User: The target is a helix-turn-helix DNA binding domain protein from an unclassified Squashvirus: MSMRSEIRAALTNSEPMTTDEIVIEVHRIGTPWKATSIRQEVGRMRSAGIITNLDRHPKYGNVEHQPCRYELAS

The starting antibody Fv is: VH: EVQLVESGGGLVQPGGSLRLSCAASGFTDSINYDHWVRQAPGKGLEWVASIVDQLDIRSYADSVKGRFTISADTSKNTAYLQMNSLRAEDTAVYYCARTPIRGASPGERYSFQYWGQGTLVTVSS VL: DIQMTQSPSSLSASVGDRVTITCRASQSIRNALAWYQQKPGSAPSLLIYSASNLQSGVPSRFSGSRSGTDFTLTISSLQPEDFATYYCQQTGGNLPFTFGQGTKVEIK

The two are predicted to dock like this:
């Protein structure tokens, strides 16, 4: 499976995840991608609109010091 | 036949430092989620910090952020907790615990499946 | 942070009794709850993961269940080795991994 398809699989069957949780889940399903590569691919998937960052808080703006949570875009 | 053994506890004055170790043996998994949990005398369990060093993942309870540092040496199968600026409220038995990542069912990978015996840290004048 | 509220704080029971311990989460954690047993002078040990799954080697007299944010640990027929303190823990991916305050089960 591709790294992107494994990230999709992680997000399909769970509540929204942080990047660290995505890295753990991808490693649980058996492909030992480098953690930095998984983090970069999450960034690419967000930029491509494949996943949505849920941590834009209307009241507090950017939450730069808290982990972003992601889900698959509809 | 798996085992976790903590060491490095002791008596220290407020403001002092200690380094705890958690040596793992008998585990066959290459990637594990290692945790520190503490229990003040006569009190309940409190999660302190967790690490997956191979994945560059570290997390801390708010009560210890900036004072405690979790680290690991995967070649020795050992996790560490560096405790600085110690306070009386840090007095506790410190347990290490482990969650194997690979081979676990989805629900198991967040439960603390293996525990060490604990090491006592006393912060007192 | 997710608060985990256990009740009762302690209970007295006899060998053979049915024992029920409850844990309430302050918000939804779905099935992400573990139960631990701790005897004096010993580390905790995992009894139940994912709310209702028995850990390997745990006797079948232990069971867990969920209704919404309320979770229950049941010991169907208490044995002498079951006198201990029991903790719930949320494991649902919202840090911190919060524990309940514990329930001490004592001999009546």
């Amino acid at each position: 499976m591709s790294m992107r398809s494994e990230i999709r699989a992680a997000l399909t069957n769970s509540e929204p995840m942080t990047t660290d949780e995505i890295v753990i889940e991808v490693h649980r399903i058996g492909t030992p991608w480098k953690a930095t590569s998984i983090r970069q691919e999450v960034g690419r998937m967000r930029s491509a609109g494949i996943i949505t960052n849920l941590d834009r808080h209307p009241k507090y703006g950017n939450v730069e010091h808290q982990p972003c949570r992601y889900e698959l875009a509809s | 036949e798996v085992q976790l053994v903590e060491s490095g506890g002791g008596l220290v004055q407020p403001g002092g430092s200690l380094r705890l170790s958690c040596a793992a043996s008998g585990f066959t998994d290459s990637i594990n989620y290692d945790h520190w949990v503490r229990q003040a005398p006569g009190k309940g369990l409190e999660w302190v910090a967790s690490i997956v060093d191979q994945l560059d993942i570290r997390s801390y309870a708010d009560s210890v952020k900036g004072r405690f540092t979790i680290s690991a040496d995967t070649s020795k199968n050992t996790a560490y907790l560096q405790m600085n600026s110690l306070r009386a409220e840090d007095t506790a038995v410190y347990y290490c615990a482990r969650t194997p990542i690979r081979g676990a069912s989805p629900g198991e990978r967040y439960s603390f499946q293996y525990w060490g015996q604990g090491t006592l840290v006393t912060v007192s004048s | 942070d997710i608060q985990m509220t256990q009740s009762p704080s302690s209970l007295s029971a006899s060998v053979g009794d049915r024992v029920t311990i409850t844990c309430r989460a302050s918000q939804s954690i779905r099935n992400a709850l573990a139960w631990y047993q701790q005897k004096p002078g010993s580390a905790p040990s995992l009894l139940i993961y994912s709310a209702s799954n028995l850990q390997s080697g745990v006797p079948s007299r232990f069971s867990g269940s969920r209704s919404g944010t309320d979770f229950t640990l049941t010991i169907s027929s208490l044995q002498p080795e079951d006198f201990a303190t029991y903790y719930c823990q949320q494991t649902g991916g919202n840090l911190p991994f919060t524990f309940g305050q514990g329930t001490k089960v004592e001999i009546k």

Where do they meet?

Reply: Mainly along the target helix running through Asp20, Glu21, Val23, Ile24, Glu25, His27 and Arg28, with helical Ala35 and Arg39 and several loop residues nearby. All structures and binding effects here are computed, and none is measured. Numbering is sequential along each chain; antibody residues are marked heavy or light, and unmarked ones are the target's.

User: What happens with heavy Leu55→Tyr, Arg102→Thr and Arg109→Lys?

Reply: Predicted binding is sharply reduced. In the starting baseline, heavy Leu55 (CDR-H2) nestles against Val23, Ile24, His27 and Ala35. In CDR-H3, heavy Arg102 hydrogen-bonds to the backbone of His27 and Gly30, and heavy Arg109 pairs with Glu25. The variant cannot be placed reliably, so its contacts are unknown.

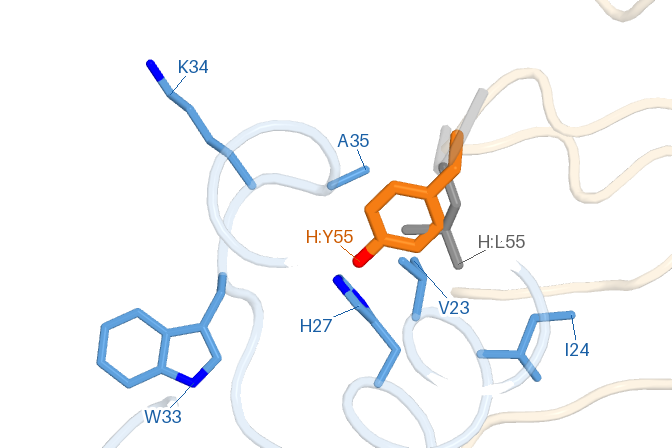
Heavy Leu55→Tyr overlaid on the earlier pose near Val23, Ile24 and His27, with the old side chain gray, the new orange and target residues blue. The close-ups each come from a single predicted structure, whose polar contacts are dashed; the text counts only contacts that most of the models share.

User: And heavy Ile57→Val and Arg102→Leu with light Gly93→Leu?

Reply: Predicted binding is greatly reduced, with no dependable pose. Valine shortens heavy Ile57 (CDR-H2), which covers Asp20, Val23 and Ile24, and leucine lacks heavy Arg102's hydrogen-bonding group. Light Gly93 (CDR-L3), whose backbone bonds to Arg69, gains bulk.

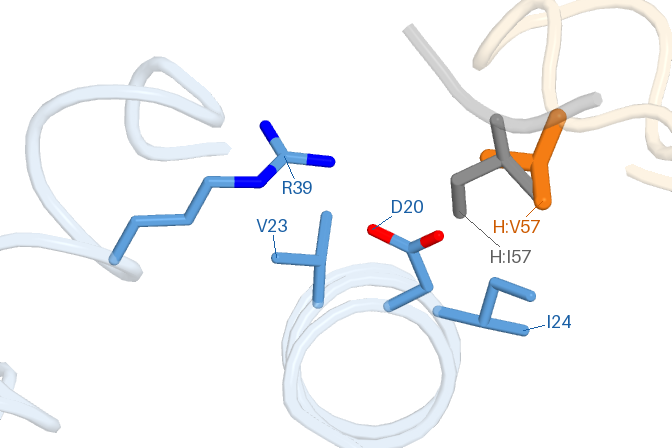
Heavy Ile57→Val with Asp20, Val23, Ile24 and Arg39.

User: What about heavy Val52→Thr, Leu55→Ile and Arg102→Tyr?

Reply: This round leaves predicted binding much reduced and the placement uncertain. Heavy Val52 (CDR-H2) only grazes Ile24, so reshaping heavy Leu55 or losing heavy Arg102's bonds may matter more.

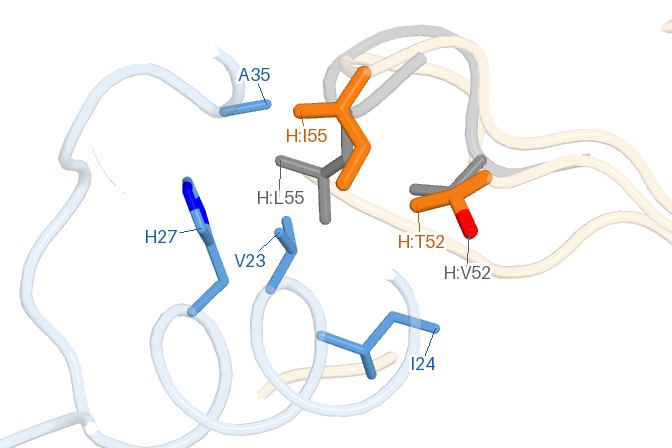
Heavy Leu55→Ile and Val52→Thr overlaid on the earlier pose near Val23, Ile24 and His27.

User: Next, heavy Ser105→Pro with light Gly92→Ser and Pro96→Arg?

Reply: Predicted binding is improved, and this becomes the baseline. Heavy Pro105 brushes Arg28 as serine did. In CDR-L3, light Ser92 now grazes Glu21, while light position 96 stays out of steady contact. Elsewhere, heavy Gly103 gains a backbone-to-backbone bond with Arg28 and light Leu95 settles against Ile24, although light Asn94 loses its bond to Arg69. The loops may be better shaped, but no single replacement can take the credit.

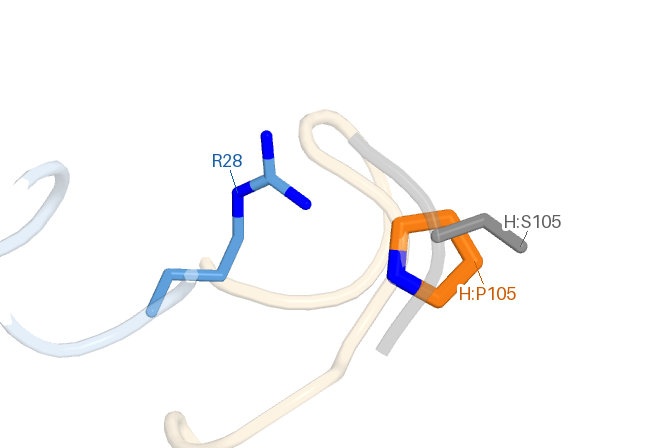
Heavy Ser105→Pro beside Arg28.

User: How about heavy Gly103→Asp, Ala104→Gly and Pro105→Ser?

Reply: Predicted binding is strongly reduced. Heavy Gly103 and Ala104 hold Arg28 through their backbones, so changing this CDR-H3 stretch's flexibility may disrupt the geometry. No trustworthy pose emerges to check that.

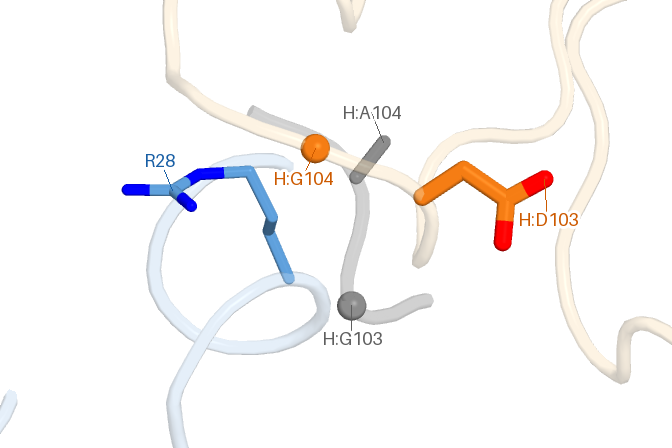
Heavy Gly103→Asp and Ala104→Gly overlaid on the earlier pose beside Arg28.

User: And heavy Ala104→Asp, Pro106→Tyr and Arg109→Pro?

Reply: The result is greatly reduced predicted binding, without a clear pose. All three baseline residues contact Arg28. Aspartate could in principle attract it, but tyrosine is much bulkier than heavy Pro106, and proline cannot keep heavy Arg109's salt bridge to Glu25.

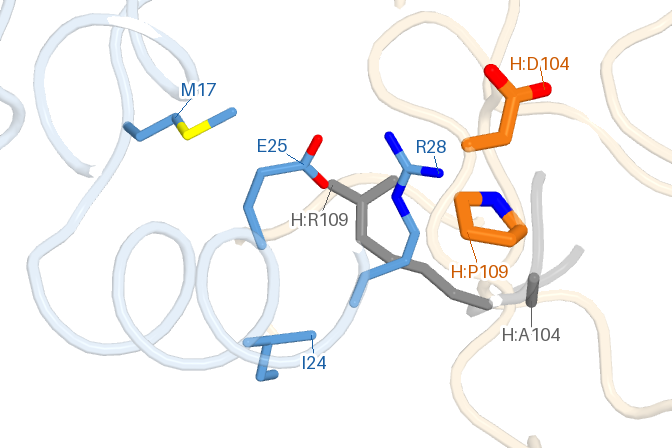
Heavy Arg109→Pro and Ala104→Asp overlaid on the earlier pose near Glu25 and Arg28.

User: What do heavy Ile57→Asn, Arg102→Asn and Arg109→Gln do?

Reply: Predicted binding is severely reduced, and the new contacts are unresolved. A polar amide probably suits Ile24 less than heavy Ile57 does, and the other amides lack the reach and charge that the arginines bring to His27's backbone and Glu25.

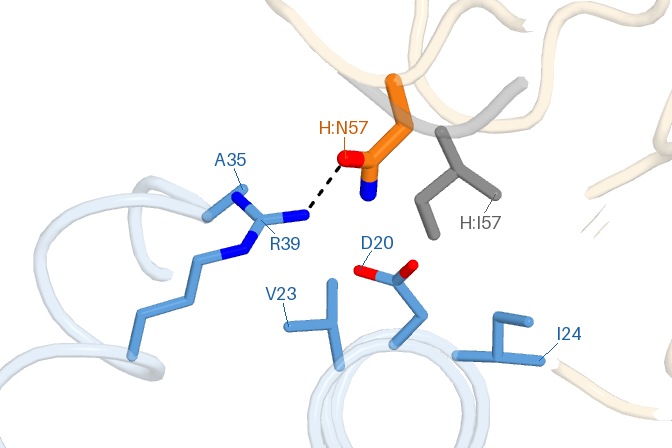
Heavy Ile57→Asn with Asp20, Val23 and Ile24.

User: What of heavy Leu55→Ser and Arg109→Tyr with light Arg30→Gln?

Reply: Predicted binding is reduced. The pose shifts, and heavy Ser55 merely skims Ala35, leaving leucine's hydrophobic patch. Heavy Tyr109 lies against Ile24 and Arg28 but gives up the Glu25 salt bridge, while light Gln30 (CDR-L1) loses the one to Glu15. Heavy Asp56 (CDR-H2) also loses its backbone bond to Arg39. Heavy Ile31 (CDR-H1) gains contact with Pro32, apparently too little to compensate.

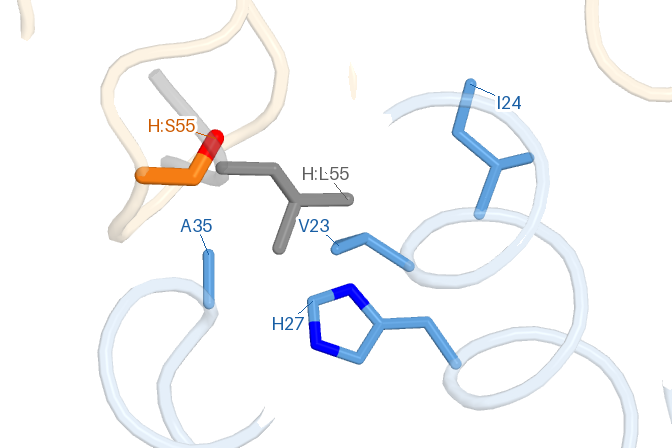
Heavy Leu55→Ser with Val23, Ile24, His27 and Ala35.

User: And heavy Glu108→Leu with light Asn53→Thr and Thr91→Asn?

Reply: Predicted binding is greatly improved, making this the baseline. These positions, in CDR-H3, CDR-L2 and CDR-L3 respectively, make no lasting target contact before or after, and heavy Asp56 even loses its bond to Arg39. The contacts do not explain the gain; an indirect effect on loop shape or charge is possible.

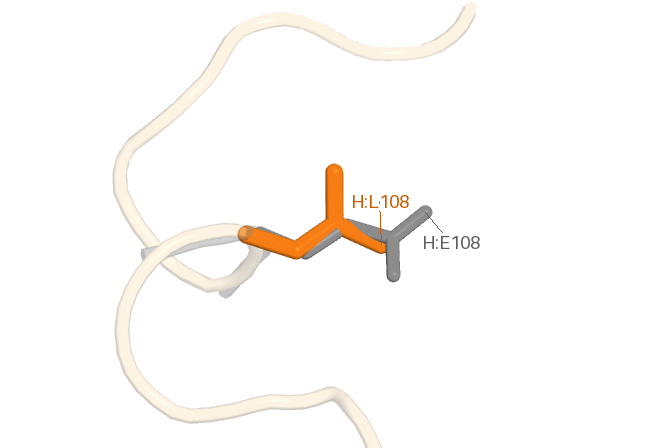
Heavy Glu108→Leu, with no target residue close enough to draw.

User: What follows from heavy Val52→Phe and Leu55→Ser with light Gly93→Lys?

Reply: Predicted binding is substantially reduced. Heavy Phe52 covers Ile24 more fully than valine, but heavy Ser55 trades leucine's broad packing for a hydrogen bond to His27. Light position 93, previously grazing Glu21, now puts a positive charge near Arg69, probably causing repulsion. Heavy Ile31 also leaves His27, and heavy Arg102 loses its bonds to the target backbone.

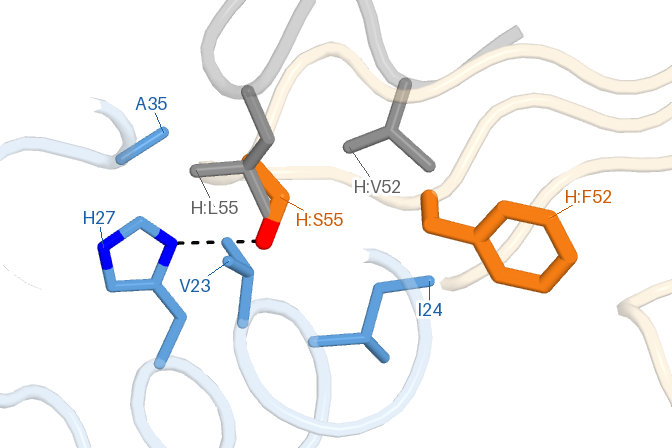
Heavy Leu55→Ser and Val52→Phe with Val23, Ile24 and His27.

User: How do heavy Ile101→Leu, Gly103→Leu and Ala104→Asp fare?

Reply: With these, predicted binding is sharply reduced and no pose is reliable. Heavy Ile101 (CDR-H3) rests against Arg28, while the other two hold it through their backbones. Different branching and larger side chains may distort that fit.

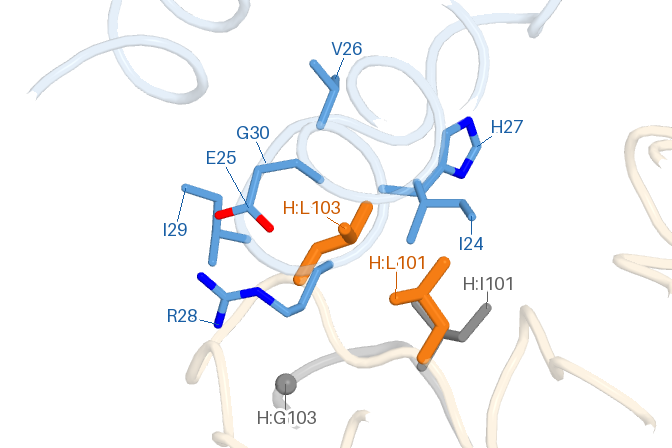
Heavy Ile101→Leu and Gly103→Leu overlaid on the earlier pose near His27 and Arg28.

User: And heavy Leu55→Trp, Asp56→Asn and Ile101→Ser?

Reply: Predicted binding is much reduced, with the arrangement left uncertain. Tryptophan may be too large for heavy Leu55's patch, and serine offers Arg28 less surface than heavy Ile101. Heavy Asp56 has only marginal contact with Arg39 to lose.

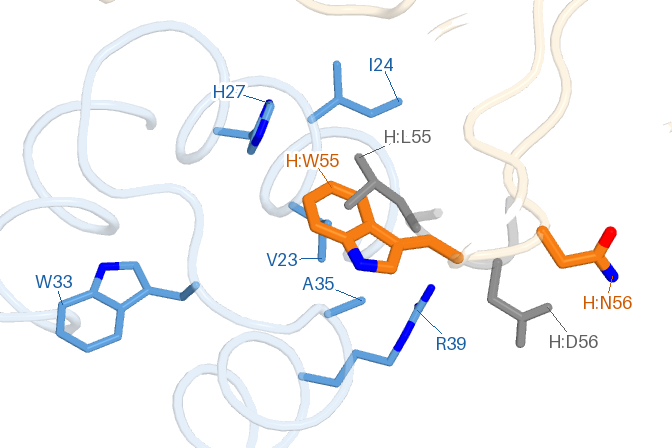
Heavy Leu55→Trp and Asp56→Asn with Val23, Ile24, His27 and Arg39.

User: What about heavy Asp56→Thr, Arg102→Lys and Tyr110→Asp?

Reply: Predicted binding is greatly reduced. Heavy Thr56 still only skims Arg39. Heavy Lys102 keeps the bond to Gly30's backbone but loses His27's, perhaps because it lacks arginine's forked tip. Heavy Asp110 (CDR-H3) abandons tyrosine's packing against Ile24, and heavy Arg109's new contact there does not seem to compensate.

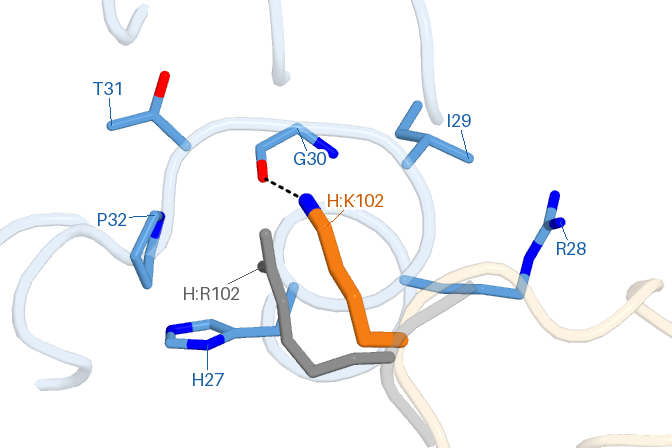
Heavy Arg102→Lys with His27 and Gly30.

User: And heavy Asp56→Glu, Ile101→Trp and Gly103→Gln?

Reply: Strongly reduced predicted binding follows, without a credible pose. Glutamate keeps the negative charge near Arg39, but tryptophan and glutamine may crowd the loop where heavy Ile101 and Gly103 meet Arg28.

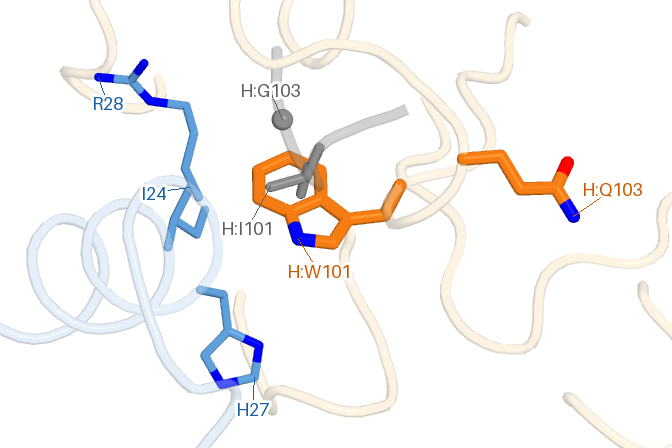
Heavy Ile101→Trp and Gly103→Gln with Ile24, His27 and Arg28.

User: What happens with heavy Tyr33→Asn, Leu55→His and Ile57→Val?

Reply: Predicted binding is sharply reduced, and the variant's placement is unclear. All three baseline residues, including heavy Tyr33 in CDR-H1, press against Ile24. Smaller or more polar replacements probably cover it less well.

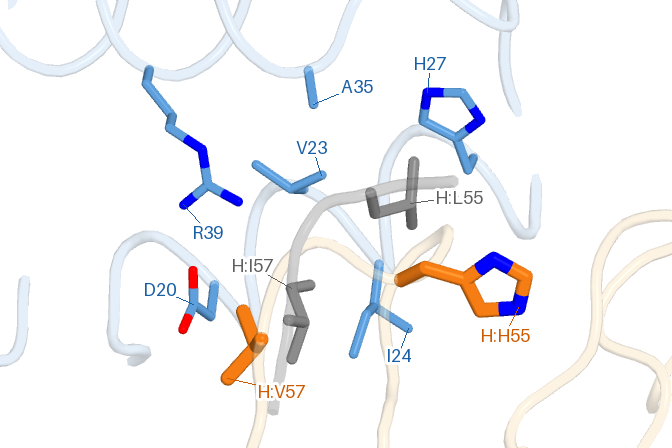
Heavy Leu55→His and Ile57→Val overlaid on the earlier pose near Val23, Ile24 and His27.

User: Which design comes out best?

Reply: The one carrying heavy Ser105→Pro and Glu108→Leu with light Asn53→Thr, Thr91→Asn, Gly92→Ser and Pro96→Arg. Its predicted binding is greatly improved over the start, with moderate confidence in the interface: VH: EVQLVESGGGLVQPGGSLRLSCAASGFTDSINYDHWVRQAPGKGLEWVASIVDQLDIRSYADSVKGRFTISADTSKNTAYLQMNSLRAEDTAVYYCARTPIRGAPPGLRYSFQYWGQGTLVTVSS VL: DIQMTQSPSSLSASVGDRVTITCRASQSIRNALAWYQQKPGSAPSLLIYSASTLQSGVPSRFSGSRSGTDFTLTISSLQPEDFATYYCQQNSGNLRFTFGQGTKVEIK

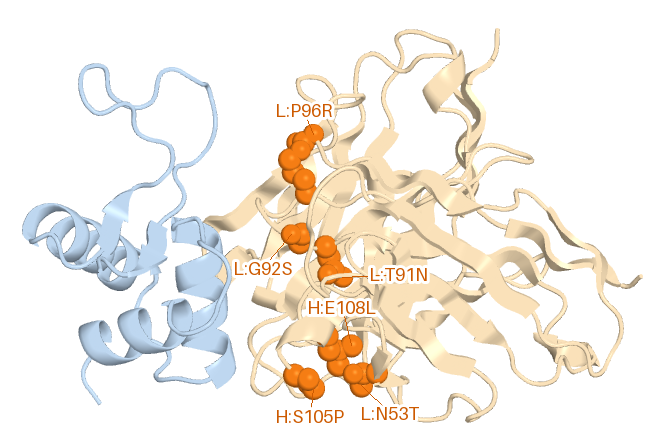
The final complex, with the target pale blue, the binder pale orange and side chains differing from the start as orange spheres.

User: What does this target want from a binder?

Reply: The predictions favor hydrophobic cover around Ile24 and His27, from heavy Ile31, Tyr33, Leu55, Ile57 and Tyr110 and light Leu95. Around Arg28, they favor packing from heavy Ile101 and Pro106, with small heavy Gly103 and Ala104 supplying backbone bonds. Arginine suits heavy 102, facing the His27 and Gly30 backbone, and heavy 109 and light 30, facing Glu25 and Glu15.

They disfavor reshaping heavy Leu55, replacing those arginines, crowding the loop around Arg28 or adding positive charge near Arg69. The gains come from positions with little or no direct contact. Since every round combines replacements, these preferences remain inferences about each position.